Researcher: The target is an exodeoxyribonuclease from Pseudomonas: MLLPSGQNGDEDLNQKFKLMVDFARYLDKQRRKRREYIYCGSLYVAQQKLDIKNWRDSQQSPGFLAPERAWMDEIVGNMGYVDALREVNREGDQYSWWPDNEQAEMLNLGWRFDYQLLTPGLRRFVRSARLPRQPRFSQHAPLIVDYDWTLTI

The starting minibinder is: MEEERFRLRIVMVPLSPSSFQVIAILRGDEGELDGLEVELEREEDEDEENAVVFILIIRDERRGREVRVFVFSNNEFEEIKLKFRPASS

In silico complex, binder last:
């Protein structure tokens, strides 16, 4: 599922909303399957105030709009998907994306836009998750999640 | 002193504004790694969309277990790399 940032004008944002609906529908269908899934992707949605440095000034910005946050709440809440990073880390300043300027980097004006979403059966297997900040050659930081999932019995 | 352990590490690495890399690192003893089947499937999103979803499937048929890693791309280019590592000594 491809999600645009929503930051490149009204058409970009409208396309984002359309694809968000499609992705939520896809995830709702997938959760009924009897398999364990890890969904990796850039969703360009910061779910909570904790996921964005300038939350107060961003409430009308694509990536932190009320409908976007509600969409993520549905996925992680009612649908039961697990946000792997938040399963093991509830601290602030965990960001995966920064606006393309040196000031945003220097002041850590980041957003958490990148996710590994898990089916519920994988919740207990999340061992660690981190978003290393340095060095960075794009607007996104890597998202590293370690799973202690045993393949043997 | 104990080090963190993992059986599977998933690294999402943005390489450019238009490309993603997903690195899956499997860690285990020789017998565990040799018993795994790994495949990569390409699945297109809905009939009318050009979005691409890659599915990395890690399967252990002897134990009846599998995990599927879905990689979503918002770009035309995507790389998926697999690395296998023995358990640390």
């Amino acid at each position: 599922m491809l999600l645009p940032s929503g930051q490149n004008g009204d058409e970009d944002l409208n396309q984002k909303f359309k694809l968000m609906v499609d992705f939520a529908r896809y995830l709702d269908k997938q959760r009924r399957k009897r398999r364990e899934y890890i969904y990796c992707g850039s969703l360009y949605v910061a779910q909570q105030k904790l996921d964005i440095k300038n939350w107060r000034d961003s409430q009308q910005s694509p990536g932190f709009l009320a409908p976007e946050r509600a969409w993520m709440d549905e996925i992680v809440g009612n649908m039961g998907y697990v946000d792997a990073l938040r399963e093991v880390n509830r601290e602030g300043d965990q960001y995966s994306w920064w606006p393309d300027n040196e000031q945003a980097e220097m002041l850590n004006l980041g957003w958490r836009f990148d996710y590994q979403l898990l089916t519920p059966g994988l919740r207990r297997f999340v061992r660690s998750a981190r978003l290393p900040r340095q060095p960075r050659f794009s607007q996104h930081a890597p998202l590293i999640v370690d799973y202690d999932w045993t393949l043997t019995i | 002193m104990e080090e963190e352990r993992f059986r599977l590490r998933i690294v999402m690495v943005p390489l450019s504004p238009s490309s993603f890399q997903v690195i899956a690192i499997l860690r285990g003893d020789e017998g565990e790694l040799d018993g795994l089947e790994v495949e990569l499937e390409r699945e297109e999103d809905e009939d009318e969309e050009n979005a691409v979803v890659f599915i990395l499937i890690i399967r252990d048929e002897r134990r009846g277990r599998e995990v599927r890693v879905f990689v979503f791309s918002n770009n035309e280019f995507e790389e998926i790399k697999l690395k296998f590592r023995p358990a640390s000594s």

Modeller: All structures and outcomes here are model predictions, and experiments could show something different.

Researcher: What does F70V do to the binder?

Modeller: It is predicted to stabilize the complex greatly and becomes the template. Valine keeps the backbone hydrogen bonds to target I38 and C40 and the packing on Y37 and Y39. It gives up target Y26, which binder F72 now reaches. A smaller, β-branched residue suits a strand and may let its neighbours settle closer.

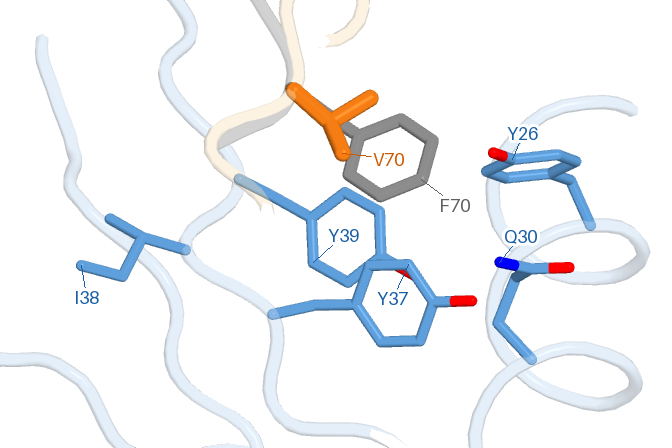
F70V near target Y26, Y37 and Y39, with the old side chain gray, the new one orange and the target's residues blue. In every panel, a dashed line is a polar contact in that particular model; only those that persist from model to model count as bonds in the text.

Researcher: Next is F20Y.

Modeller: Predicted binding is essentially unchanged, so the template stays. Phenylalanine lies against target L2, C40 and G41, while tyrosine keeps only G41. Its hydroxyl finds no steady partner here.

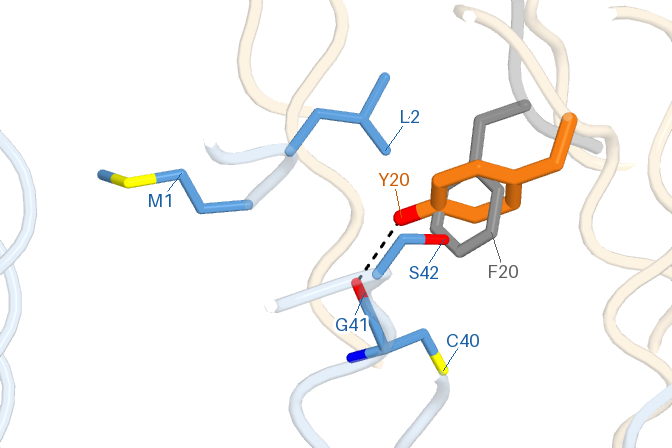
F20Y beside target L2, C40 and G41.

Researcher: And P14R+F20R+D60E+F77R?

Modeller: That set underperforms badly in silico, and the pose shifts. Binder R14 adds a hydrogen bond to target S42, but R20 loses the ring's packing on L2, C40 and G41. Positions 60 and 77 have no steady contact before or after. Putting charge on a largely nonpolar patch may be costly, though the edits can't be separated.

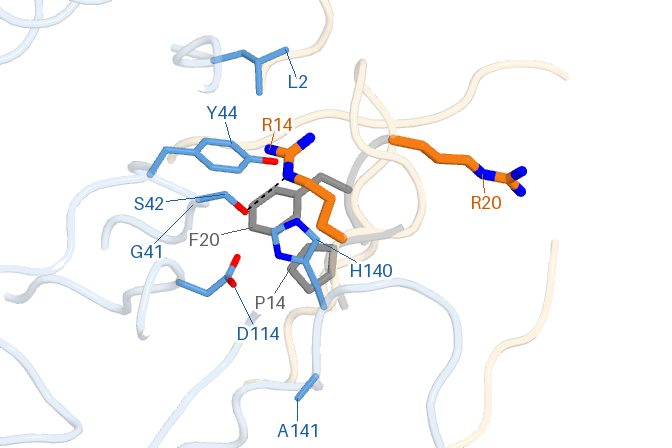
P14R and F20R near target L2, G41, S42 and H140.

Researcher: How about E3L+F6L+F20Y+R68Y?

Modeller: This is predicted to bind better and becomes the template. Both leucines make new contacts: L3 with target L151, and L6 with W149, including a backbone hydrogen bond. Binder Y68 retains the packing on target R35 and Y37 without arginine's like charge beside R35. Binder Y20 now hydrogen-bonds to the target's C40 backbone. F20Y alone was neutral, so the gain probably involves the other edits.

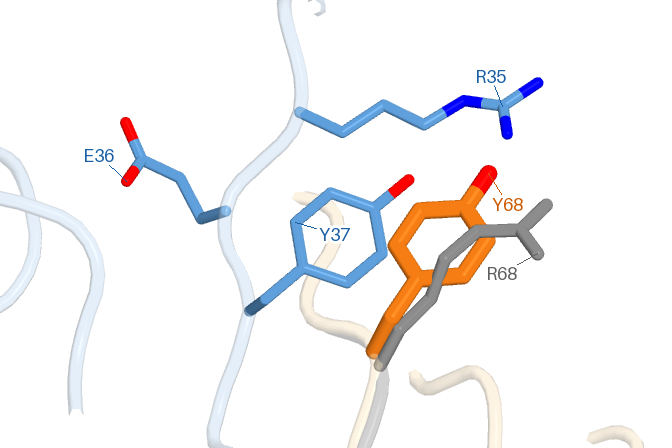
R68Y beside target R35, E36 and Y37.

Researcher: What happens with E4K+P17V+E66K?

Modeller: The edits are predicted to destabilize the complex severely. Binder position 4 trades a backbone hydrogen bond with target T150 for one with L151, and packs on I153. Positions 17 and 66 have at most glancing contacts either way. Two charge reversals could be unfavorable, but the contacts don't explain so large a drop.

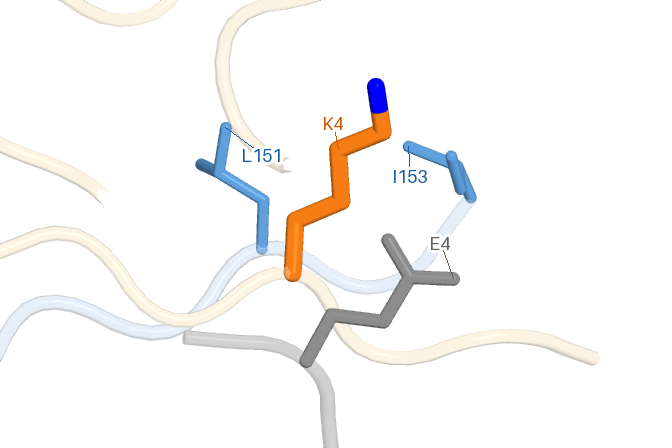
E4K near target L151 and I153, with the old binder laid onto the new pose.

Researcher: Now M12A+E48I+F72V.

Modeller: It outperforms the template in silico and replaces it. Binder E48 had no steady contact, whereas isoleucine packs on D22, F23 and Y26 of a target helix. Binder V72 keeps F23 and Y26, loses Y39, and gains M1 and a backbone hydrogen bond to L2. Alanine at 12 gives up methionine's packing on target C40, G41, Q116 and L143 but preserves the backbone bond to L143. New hydrophobic coverage and less bulk may both help.

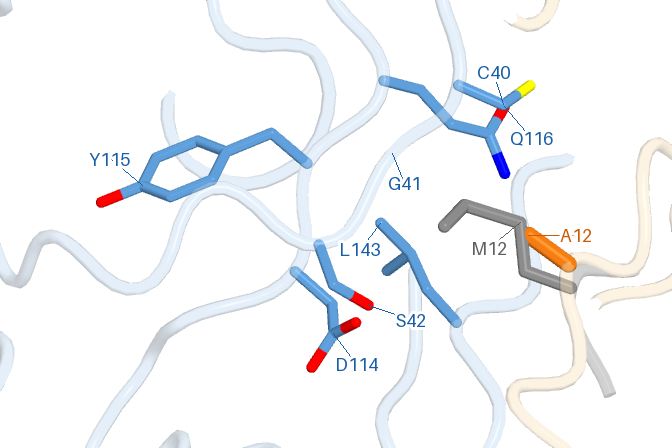
M12A near target C40, G41, Q116 and L143.

Researcher: What about D45W+E49Y+V67G?

Modeller: Predicted binding is much worse. Binder Y49 gains packing on target M1, L19 and F23, while W45 keeps Y26 but loses the salt bridge to K29. Glycine at 67 abandons target I38 and W149. It also tends to weaken strands, so it is a plausible culprit despite the added aromatic contacts.

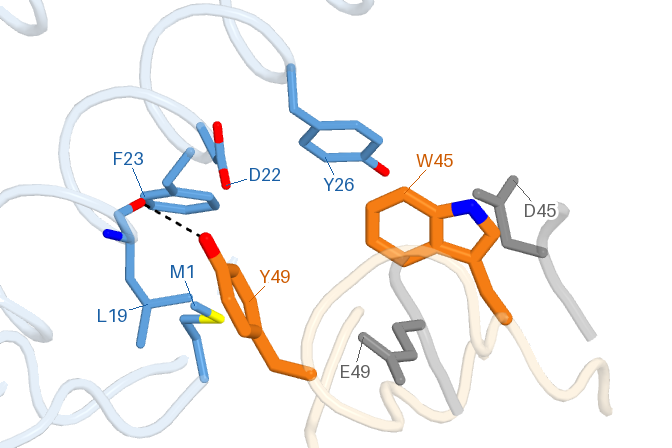
E49Y and D45W near target L19, F23 and Y26, with the old binder laid onto the new pose.

Researcher: And L8E alone?

Modeller: It underperforms dramatically in silico, and no reliable pose emerges. In the template, binder L8 pairs its backbone with target Y147 and rests against W149. Glutamate would probably bury a charge beside that ring, shedding water with little compensation.

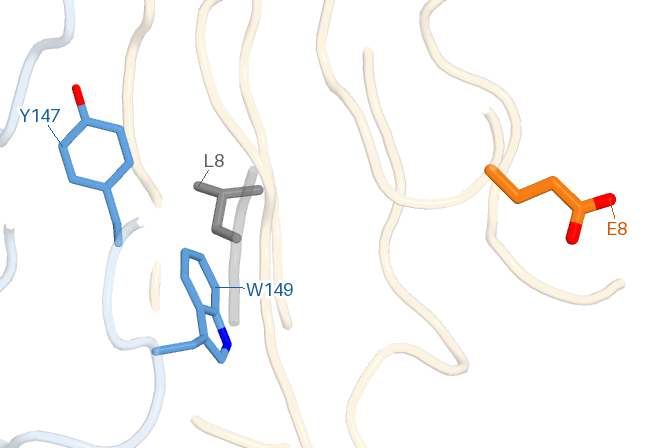
L8E beside target Y147 and W149, with the variant laid onto the earlier design's pose.

Researcher: How does P17E+D47E+V53E fare?

Modeller: It comes out about level in silico, so the template stands. Binder E47 keeps the salt bridge to target K29 and shifts its packing from R25 to Y26. Binder E53 adds a hydrogen bond to Y26, and E17 only brushes target Q139. These sites seem to tolerate acids without a net gain.

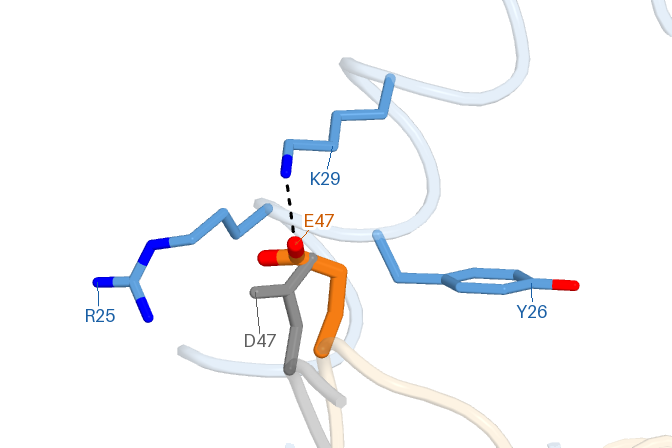
D47E beside target R25, Y26 and K29.

Researcher: Then D47R+V69P+V72T?

Modeller: The complex is predicted to be strongly destabilized, with a shifted pose. Arginine at 47 replaces the salt bridge to target K29 with a like charge. Polar T72 loses valine's contacts with target M1, L2, F23 and Y26. Proline at 69 reaches target W149 but lacks the backbone NH used in strand pairing. Any of these could contribute.

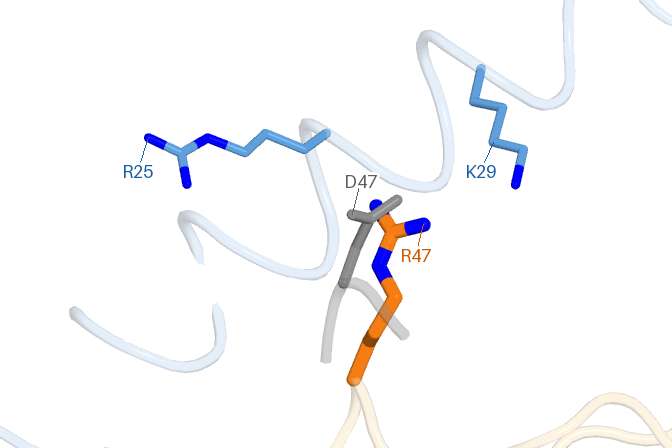
D47R beside target R25 and K29.

Researcher: What does V13I+D45V+N50G give?

Modeller: No real change in predicted binding, and the template is kept. Binder I13 adds target P142 to the existing F137 contact, and position 50 stays off the interface. Binder V45 holds target Y26 but loses the K29 salt bridge. That bridge appears dispensable, perhaps because binder D47 also pairs with K29.

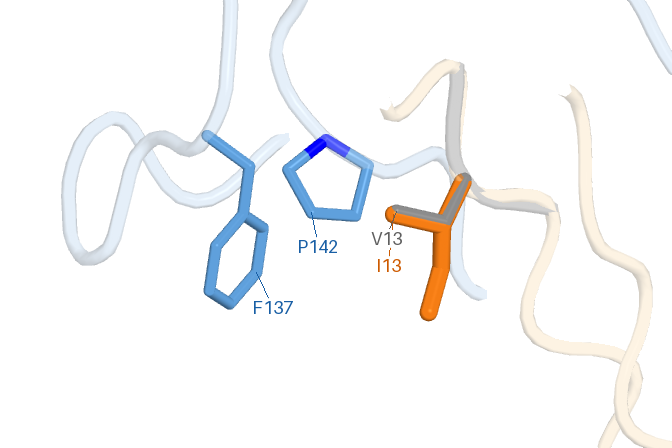
V13I beside target F137 and P142.

Researcher: And R7Q+L26R+E66D?

Modeller: This variant is predicted to bind far worse. Binder position 7 loses its packing on target D146, and position 66 still only grazes E36. Arginine at 26 gives up leucine's contact with target W149, and binder D60 loses its hydrogen bond to that residue. As with L8E, disturbing the tryptophan's surroundings may be responsible.

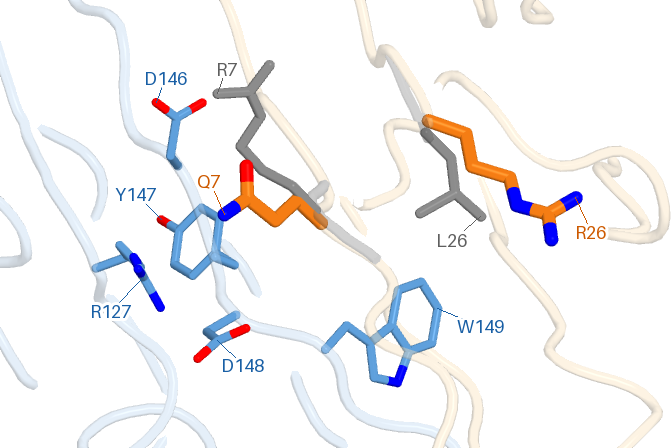
R7Q and L26R near target D146 and W149.

Researcher: What about Y20D+V53T+F77M?

Modeller: It underperforms in silico, plainly though not severely. Binder Y20 covers target L2, C40 and G41, whereas aspartate reaches only M1. Methionine at 77 loses phenylalanine's contact with target L2, and position 53 still just skims Y26. Removing both rings from around L2 could account for the decline.

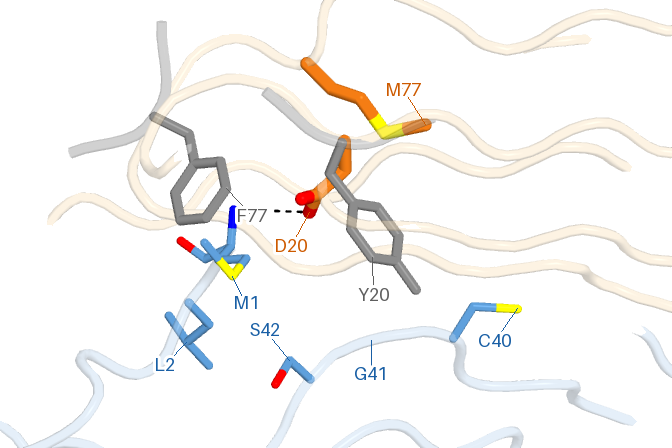
Y20D and F77M near target M1, L2, C40 and G41.

Researcher: What does V13I do by itself?

Modeller: In silico it matches the template, which stays. Both side chains pack on target F137, and the extra carbon gains no new partner.

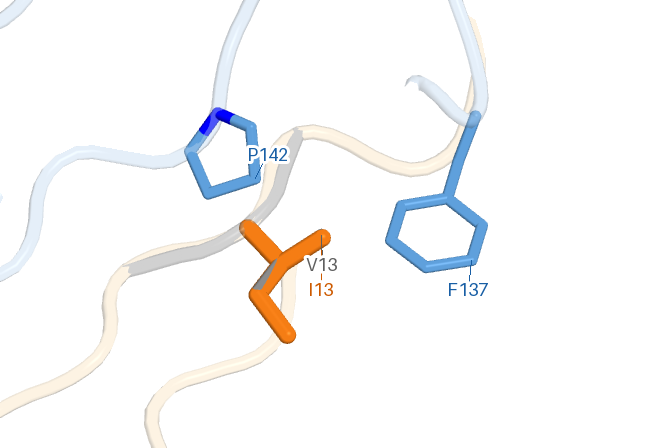
V13I beside target F137 and P142.

Researcher: And R5N+A12V+R65L+V72W?

Modeller: The set is predicted to destabilize the complex heavily. Binder L65 still packs on target F125 and W149 but loses arginine's hydrogen bonds to the W149 and L151 backbones. Binder W72 keeps target F23 and Y26, with its backbone bond moving from L2 to M1. Binder V12 retains the bond to target L143, and N5 hardly reaches T150. The lost bonds or the added bulk could be at fault.

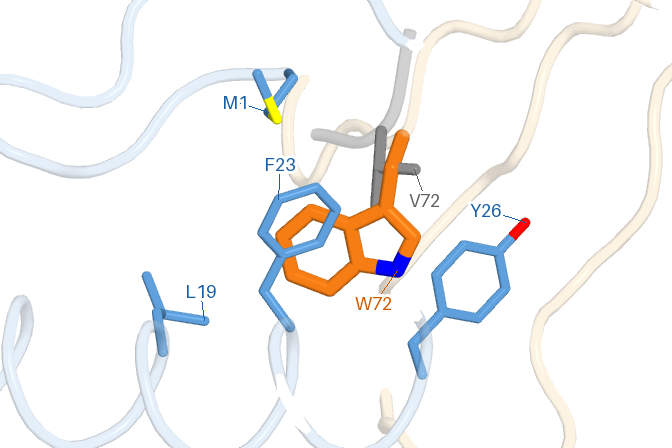
V72W near target M1, F23 and Y26.

Researcher: Which design is best overall?

Modeller: The template from round six, carrying E3L+F6L+M12A+F20Y+E48I+R68Y+F70V+F72V. It is predicted to bind far better than the start, with a confidently modelled interface. Its sequence is: MELERLRLRIVAVPLSPSSYQVIAILRGDEGELDGLEVELEREEDEDIENAVVFILIIRDERRGREVYVVVVSNNEFEEIKLKFRPASS

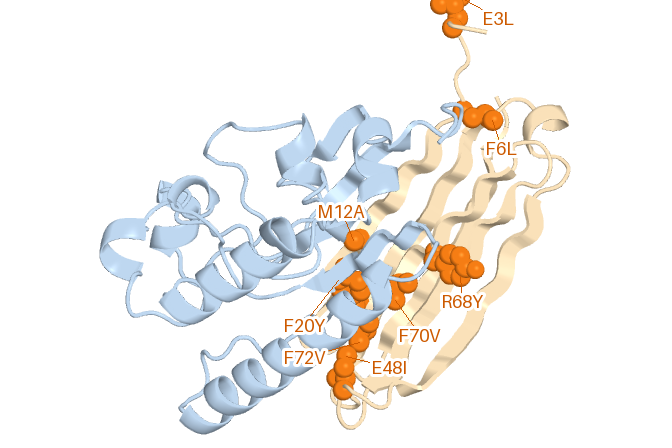
The whole final complex, with the target pale blue, the binder pale orange and side chains that differ from the start as orange spheres.

Researcher: What does this target want from a binder?

Modeller: The predictions favor backbone pairing along two target strands: binder positions 6 to 12 with target L143 to W149, and binder 68 and 70 with target E36 to C40. Valine at 70 is the one gain traced to a single edit.

They also favor hydrophobic residues around target W149, most clearly binder L8 and probably L6, L26 and V67, with R65 bonding to the nearby target backbone. On evidence from combined edits, the binder does best with alanine at 12, isoleucine at 48 and valine at 72 against target F23 and Y26, tyrosine at 68, aromatics at 20 and 77 by target L2, and an acid at 47 facing K29.

The things to avoid are charge at binder 8, 20 or 26, a positive residue at 47, and glycine or proline in the strand around 67 to 69, though only L8E is shown to be unfavorable on its own.